The target is a bacterial protein of the nuclear transport factor 2 family. Its binding site lies mostly on β-strands, with a few loop residues, and mixes nonpolar and charged side chains. The binder is a 67-residue minibinder that lays two helices against this surface.

Target sequence: MTDSERQATELLQEWMAAFNARDLPRWAATFNYPSVRLASGRLIIFESAASHRPDVFERLAGIGWDHSAWDHHRVINSSDDKVHFDTRFTRYRADGSIIGAYDSIYVVTRQDGHWGVAGRSSFAP

Starting binder sequence: MSLDEAQAIHDETVADLEHANIDRARLRAEDPEEGEREARKIRRTFRVTRRLVRAPMRRKYRAAARQ

The predicted pose of the binder on its target:
Amino acid sequence: MTDSERQATELLQEWMAAFNARDLPRWAATFNYPSVRLASGRLIIFESAASHRPDVFERLAGIGWDHSAWDHHRVINSSDDKVHFDTRFTRYRADGSIIGAYDSIYVVTRQDGHWGVAGRSSFAP
Amino acid sequence: MSLDEAQAIHDETVADLEHANIDRARLRAEDPEEGEREARKIRRTFRVTRRLVRAPMRRKYRAAARQ
């Protein structure tokens, strides 16, 4: 595993930790902007940290979400400043039951010395 | 960052997503014909999507560059 692959993997771990902590500034800091998400046949552009909905965690909690976990995050390909991941994560309720498990592709890049998610193709609503 | 730099990063990221999705679809397919059908759908989706999002992205970075 290269240094780039290790650093990008650590970035995905931080992404999940920040998301589970419901810490929007911390979570937004795990992206590189503009960040692109393909979801449900639409391409969404997150132009900056301010582009994330301020109620993202409240909306998920409203359907019973308690926490998420990576099932895997496998490197598909990499270079000195870019790593492609094949990922899957599961959303859980507080009682441990599963809301859903979602495959995705994550593109993590190093831009100006910062590793961050620059692209996602996800099936999570 | 400059408009040209932002545009290049965006274009590369979208291309990387398309390529990775096609690769995954081919690997997960039960036979090569299914894989190629999925790849064609993915290419079509990304071609349309690129056209729809380019202008909003460029407007943002043009506004920032005037500062």

All structures and binding effects here are model predictions, and experiments might show something different. Each mutant is made from and compared with the working design, the best so far, which is initially the starting binder.

## R24V

Binder Arg24, in helix 1, lies against target Asp86 and Ile105, forming a salt bridge with Asp86 and a hydrogen bond to the backbone of target Ser104. What does R24V do?

Result: The mutant comes out behind in the prediction and is dropped. It cannot be placed reliably on the target, so its contacts are unknown. Valine is short and nonpolar, and losing arginine's charge and hydrogen bonding is the likely cost.

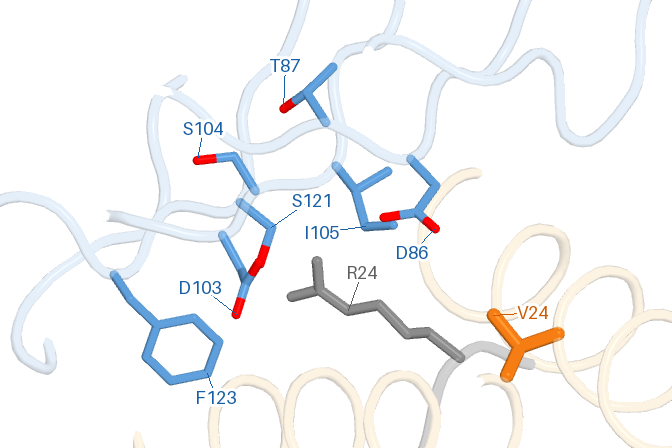
R24V is shown with the old side chain in gray, the new one in orange, and target residues including Asp86, Ser104 and Ile105 in blue. In every panel, a dashed line is a polar contact in that particular model; the discussion ignores those that don't recur across predictions.

## D23K

Binder Asp23, also in helix 1, has no lasting contact with the target. How does the charge reversal D23K fare?

Result: The modelled interaction gets stronger, and D23K joins the working design. Lys23 rests against target Ile76 and hydrogen-bonds to its backbone, while binder Asp16 gains contact with target Val107. Lysine probably helps because it reaches farther than aspartate and can donate a hydrogen bond.

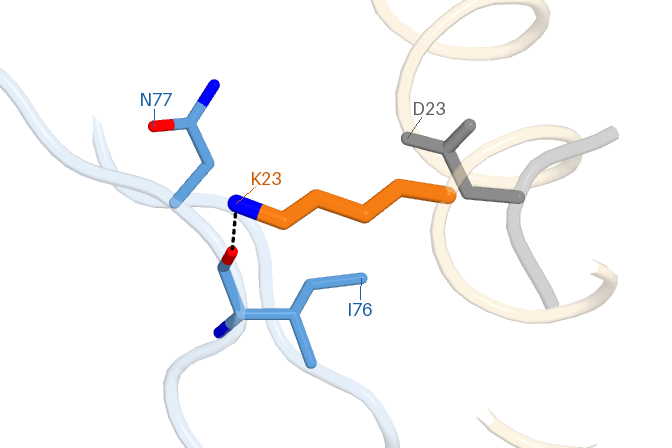
D23K is shown with target Ile76 and Asn77.

## Q67M

Gln67, the binder's last residue, sits in a loop and does not engage the target. Does the nonpolar replacement Q67M matter?

Result: The prediction is about level, so Gln67 stays. Methionine also finds no partner, apparently having no target surface within reach.

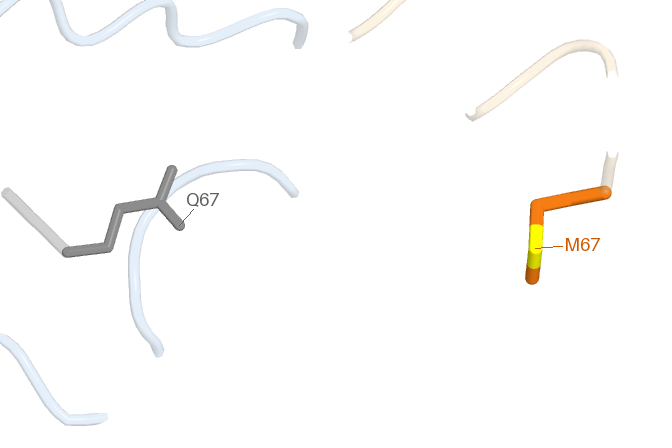
Q67M is shown with the old binder laid onto the new pose and no target residue close enough to draw.

## M1E

At the binder's other end, the loop residue Met1 only grazes target Tyr33 and Pro34. What follows from M1E?

Result: The modelled interaction is essentially unchanged, and Met1 is retained. Glu1 makes no consistent contact, which suggests that the original light touch contributes little.

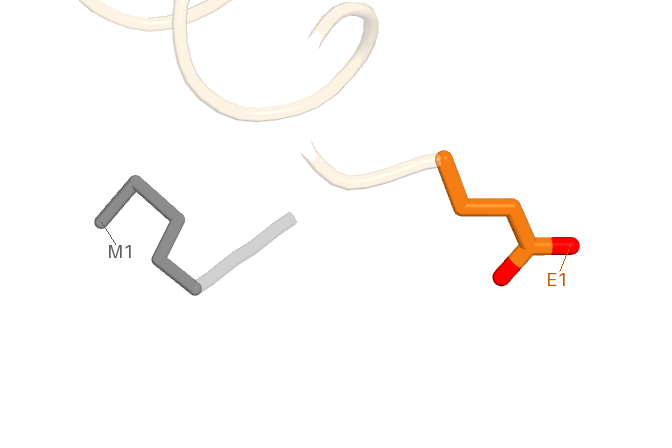
M1E is shown with the old binder overlaid on the new pose and no target residue in drawing range.

## R66D

Binder Arg66, at the end of helix 2, has no regular partner on the target. What happens when R66D reverses its charge?

Result: The mutant comes out neither ahead nor behind in the prediction and is set aside. Asp66 is equally unengaged, so charge here seems unimportant to the interface.

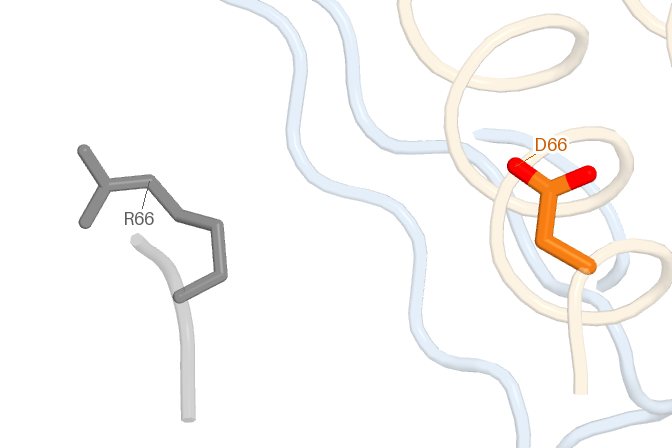
R66D is shown with the binders superimposed and no target residue near enough to appear.

## Q67R

Q67R puts a positive charge in place of the binder's unengaged terminal Gln67. How does the prediction respond?

Result: It hardly moves, and the working design stands. Like methionine, arginine forms no lasting contact here, probably because the position is too remote.

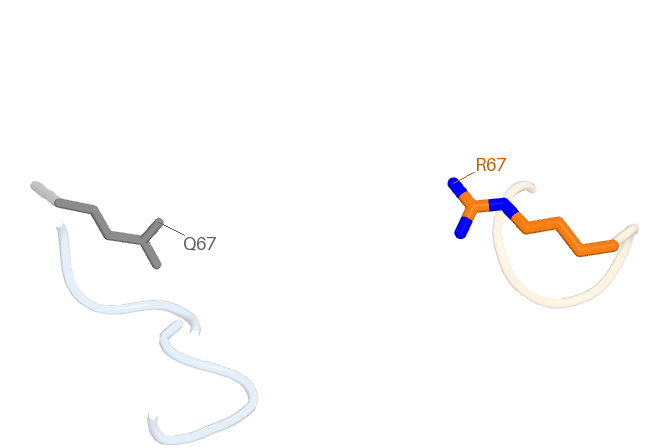
Q67R is shown in an overlay of the binders, without nearby target residues.

## R59K

Binder Arg59, in helix 2, makes no persistent target contact. What is the effect of the conservative mutation R59K?

Result: The modelled interaction stays much the same, so Arg59 remains. Lysine keeps the charge and likewise leaves the target alone, which plausibly explains the tie.

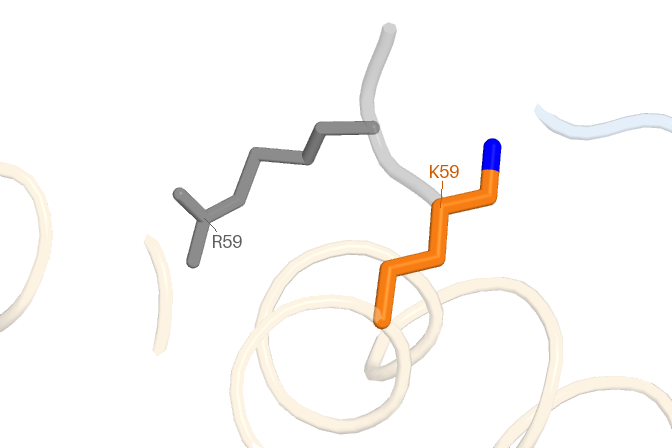
R59K is shown with the binders overlaid and no target residue in range.

## A6T

Binder Ala6, early in helix 1, brushes target Pro34. Does the larger, branched side chain of A6T make a difference?

Result: The two designs are about even in the prediction, and Ala6 is kept. Thr6 has no regular target contact, although binder Thr45 now meets target Phe123. Neither shift appears to count for much.

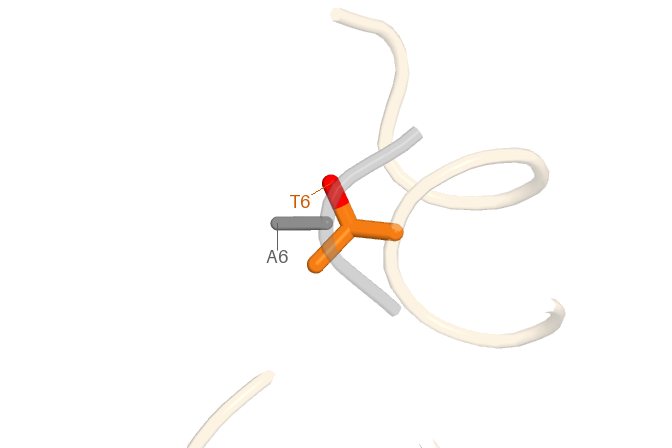
A6T is shown with no target residue close enough to draw.

## R62A

Binder Arg62 lies in helix 2 without a stable target partner. What comes of shortening it with R62A?

Result: Predicted binding holds level, and the mutation is not adopted. Ala62 is also out of contact, so the long side chain seems dispensable to the interface.

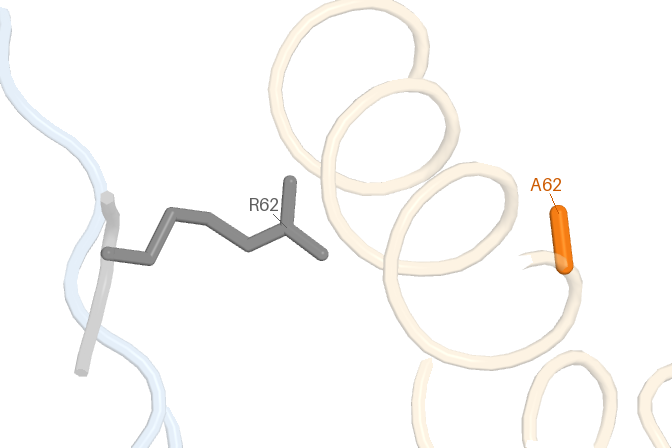
R62A is shown with the binders superimposed and no neighboring target residue.

## R66E

R66E replaces the binder's unengaged Arg66 with glutamate, an acid one carbon longer than aspartate. How does it compare with the working design?

Result: There is no appreciable change in the prediction, and Arg66 stays. Glu66 finds no target partner, so the extra length apparently offers nothing.

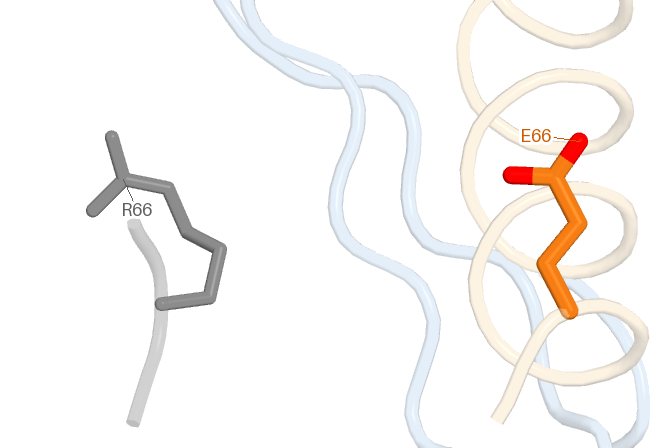
R66E is shown in a binder overlay, with no target residue near enough to include.

## F46D

Binder Phe46, in helix 2, rests against target Leu38. What happens with F46D?

Result: The modelled interaction gets weaker, so Phe46 is retained. The mutant's placement is too uncertain to assign contacts. A small, charged aspartate is probably a poor substitute for an aromatic ring beside leucine, where it would shed water without gaining a polar partner.

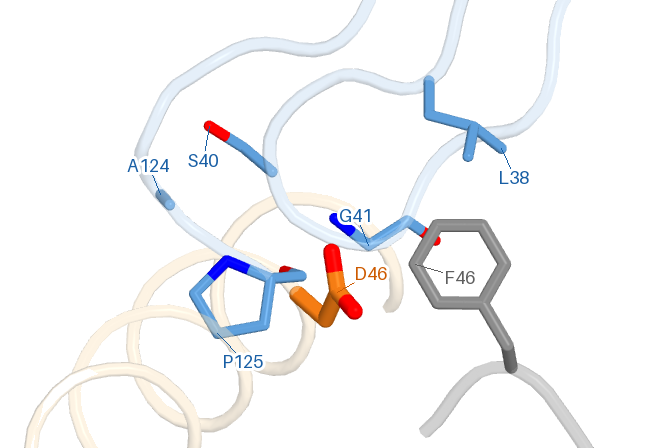
F46D is laid onto the earlier design's pose, beside target Leu38, Ser40, Gly41, Ala124 and Pro125.

## A65W

Binder Ala65, late in helix 2, does not engage the target. What does the bulky ring introduced by A65W do?

Result: The mutant roughly ties in the prediction and is left out. Trp65 gains no lasting contact, presumably because there is no target surface nearby to cover.

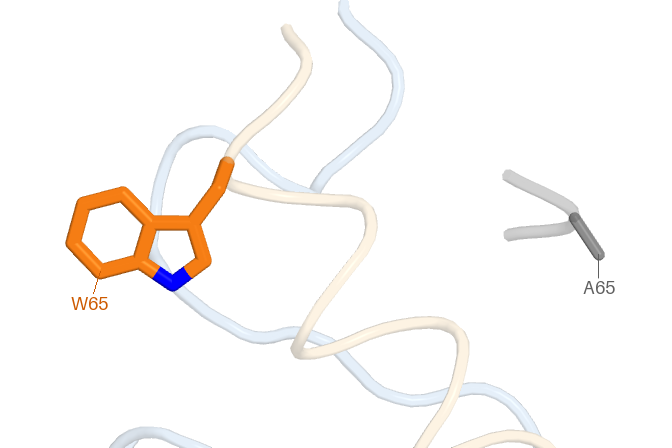
A65W is shown with the binders overlaid and no target residue in drawing range.

## R66K

R66K keeps the positive charge of binder Arg66, which lacks a target partner. Where does this mutant land?

Result: It is about level in the prediction, leaving the working design as it is. Lys66 stays off the target, and a contact gained between binder Lys60 and target Glu47 brings no evident benefit. Position 66 seems indifferent to either charge.

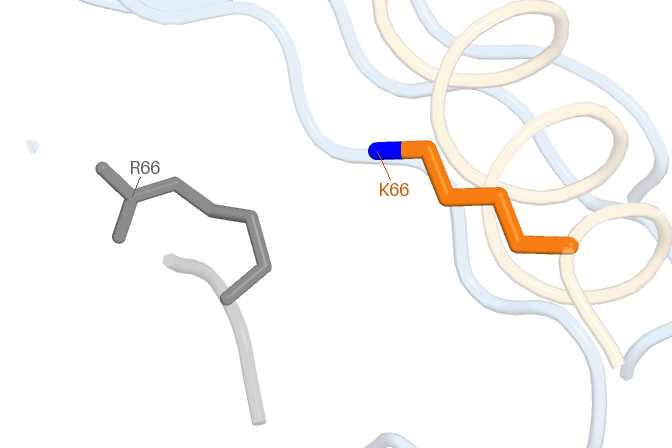
R66K is shown with the binders superimposed and no target residue close by.

## H10V

Binder His10, in helix 1, lies against target Pro34 and Ile45. How does H10V fare?

Result: The mutant comes out far ahead in the prediction and becomes the working design. Val10 keeps both contacts and adds target Val36. Binder Ala6, Met57 and Lys60 also gain contacts with target Pro34, Ile45 and Glu47, respectively. Compact, nonpolar valine likely fits this hydrophobic patch better than the larger, polar histidine, and may let both helices settle against the target.

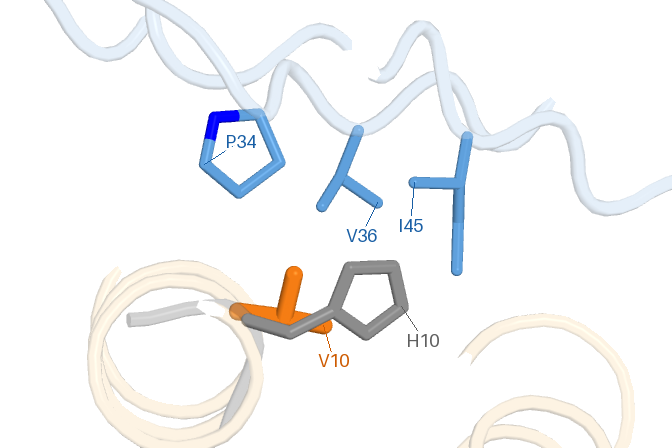
H10V is shown with target Pro34, Val36 and Ile45.

## P56Y

Binder Pro56 sits within helix 2 and has no sustained target contact. What does P56Y bring?

Result: The modelled interaction gets stronger, and P56Y is carried forward. Tyr56 lies against target Ile45 and Glu47 and hydrogen-bonds to the latter. Binder Leu52 gains contact with target Leu43, while binder Ala6, Met57 and Tyr61 lose theirs with target Pro34, Ile45 and Glu47, respectively. The benefit may come from reaching Ile45, from removing a proline that interrupts helical hydrogen bonding, or both.

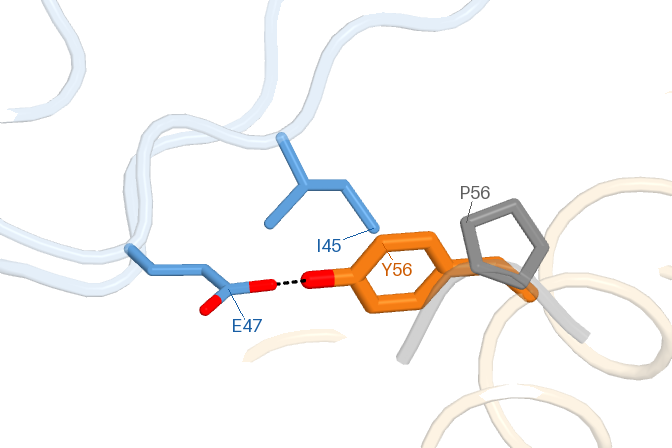
P56Y is shown with target Ile45 and Glu47.

## Y56E

Binder Tyr56 touches target Ile45 and hydrogen-bonds to target Glu47. What happens when Y56E puts an acid there?

Result: The prediction is about the same, so Tyr56 stays. Glu56 contacts target Leu43 and Ile45 but not Glu47. Binder Met57 regains target Ile45, while binder Val10 loses it and binder Leu52 loses target Leu43. The ring and its hydrogen bond thus seem dispensable. Tyrosine and glutamate both reach Ile45 and suit a helix better than proline, which may be what matters.

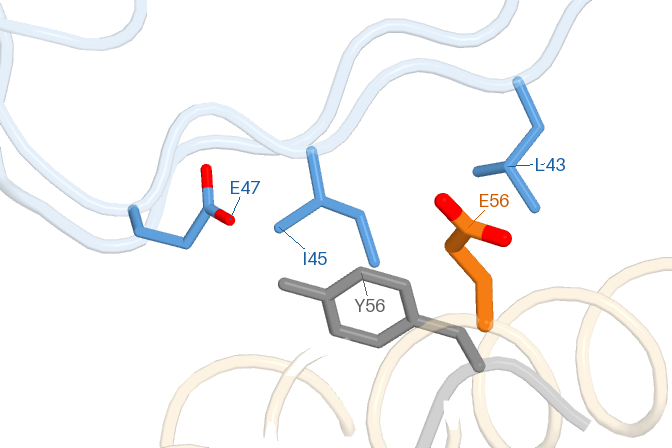
Y56E is shown with target Leu43, Ile45 and Glu47.

## The design and its target

The best design overall carries H10V/D23K/P56Y and comes out far ahead of the starting binder in the prediction.

Final sequence: MSLDEAQAIVDETVADLEHANIKRARLRAEDPEEGEREARKIRRTFRVTRRLVRAYMRRKYRAAARQ

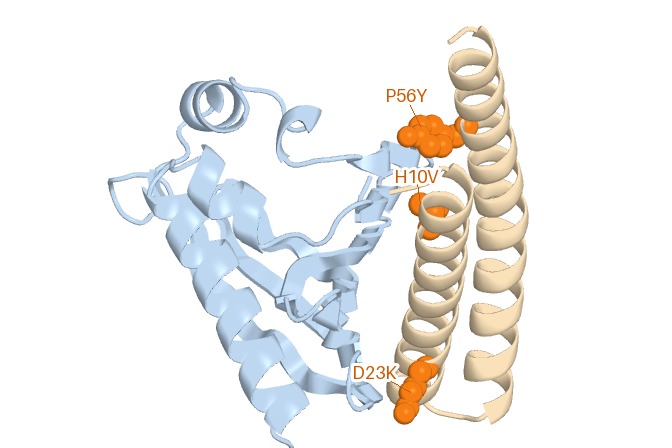
The final complex is shown with the target in pale blue, the binder in pale orange, and the H10V/D23K/P56Y side chains as orange spheres.

The predictions favor nonpolar side chains against the target's hydrophobic patches. A compact valine at binder position 10, facing target Pro34, Val36 and Ile45, gives the largest gain, and binder Phe46 covers target Leu38 and Phe123 in the final model. At binder position 56 they favor a helix-compatible residue that reaches target Ile45, with tyrosine and glutamate doing about equally well.

On the polar part of the site they favor long, positive side chains: binder Arg24 for target Asp86 and the Ser104 backbone, and binder Lys23 for the backbone of target Ile76. The model also pairs binder Glu12 and Asp16 with target Lys82, and binder Arg28 with target Asp86 and Asp103, though no mutant tests these salt bridges.

The predictions argue against valine at binder position 24, aspartate at 46, histidine at 10 and proline at 56. Mutations at binder positions 1, 6, 59, 62 and 65 to 67 make little difference, so the predicted gains lie where a side chain can reach the target and match its chemistry.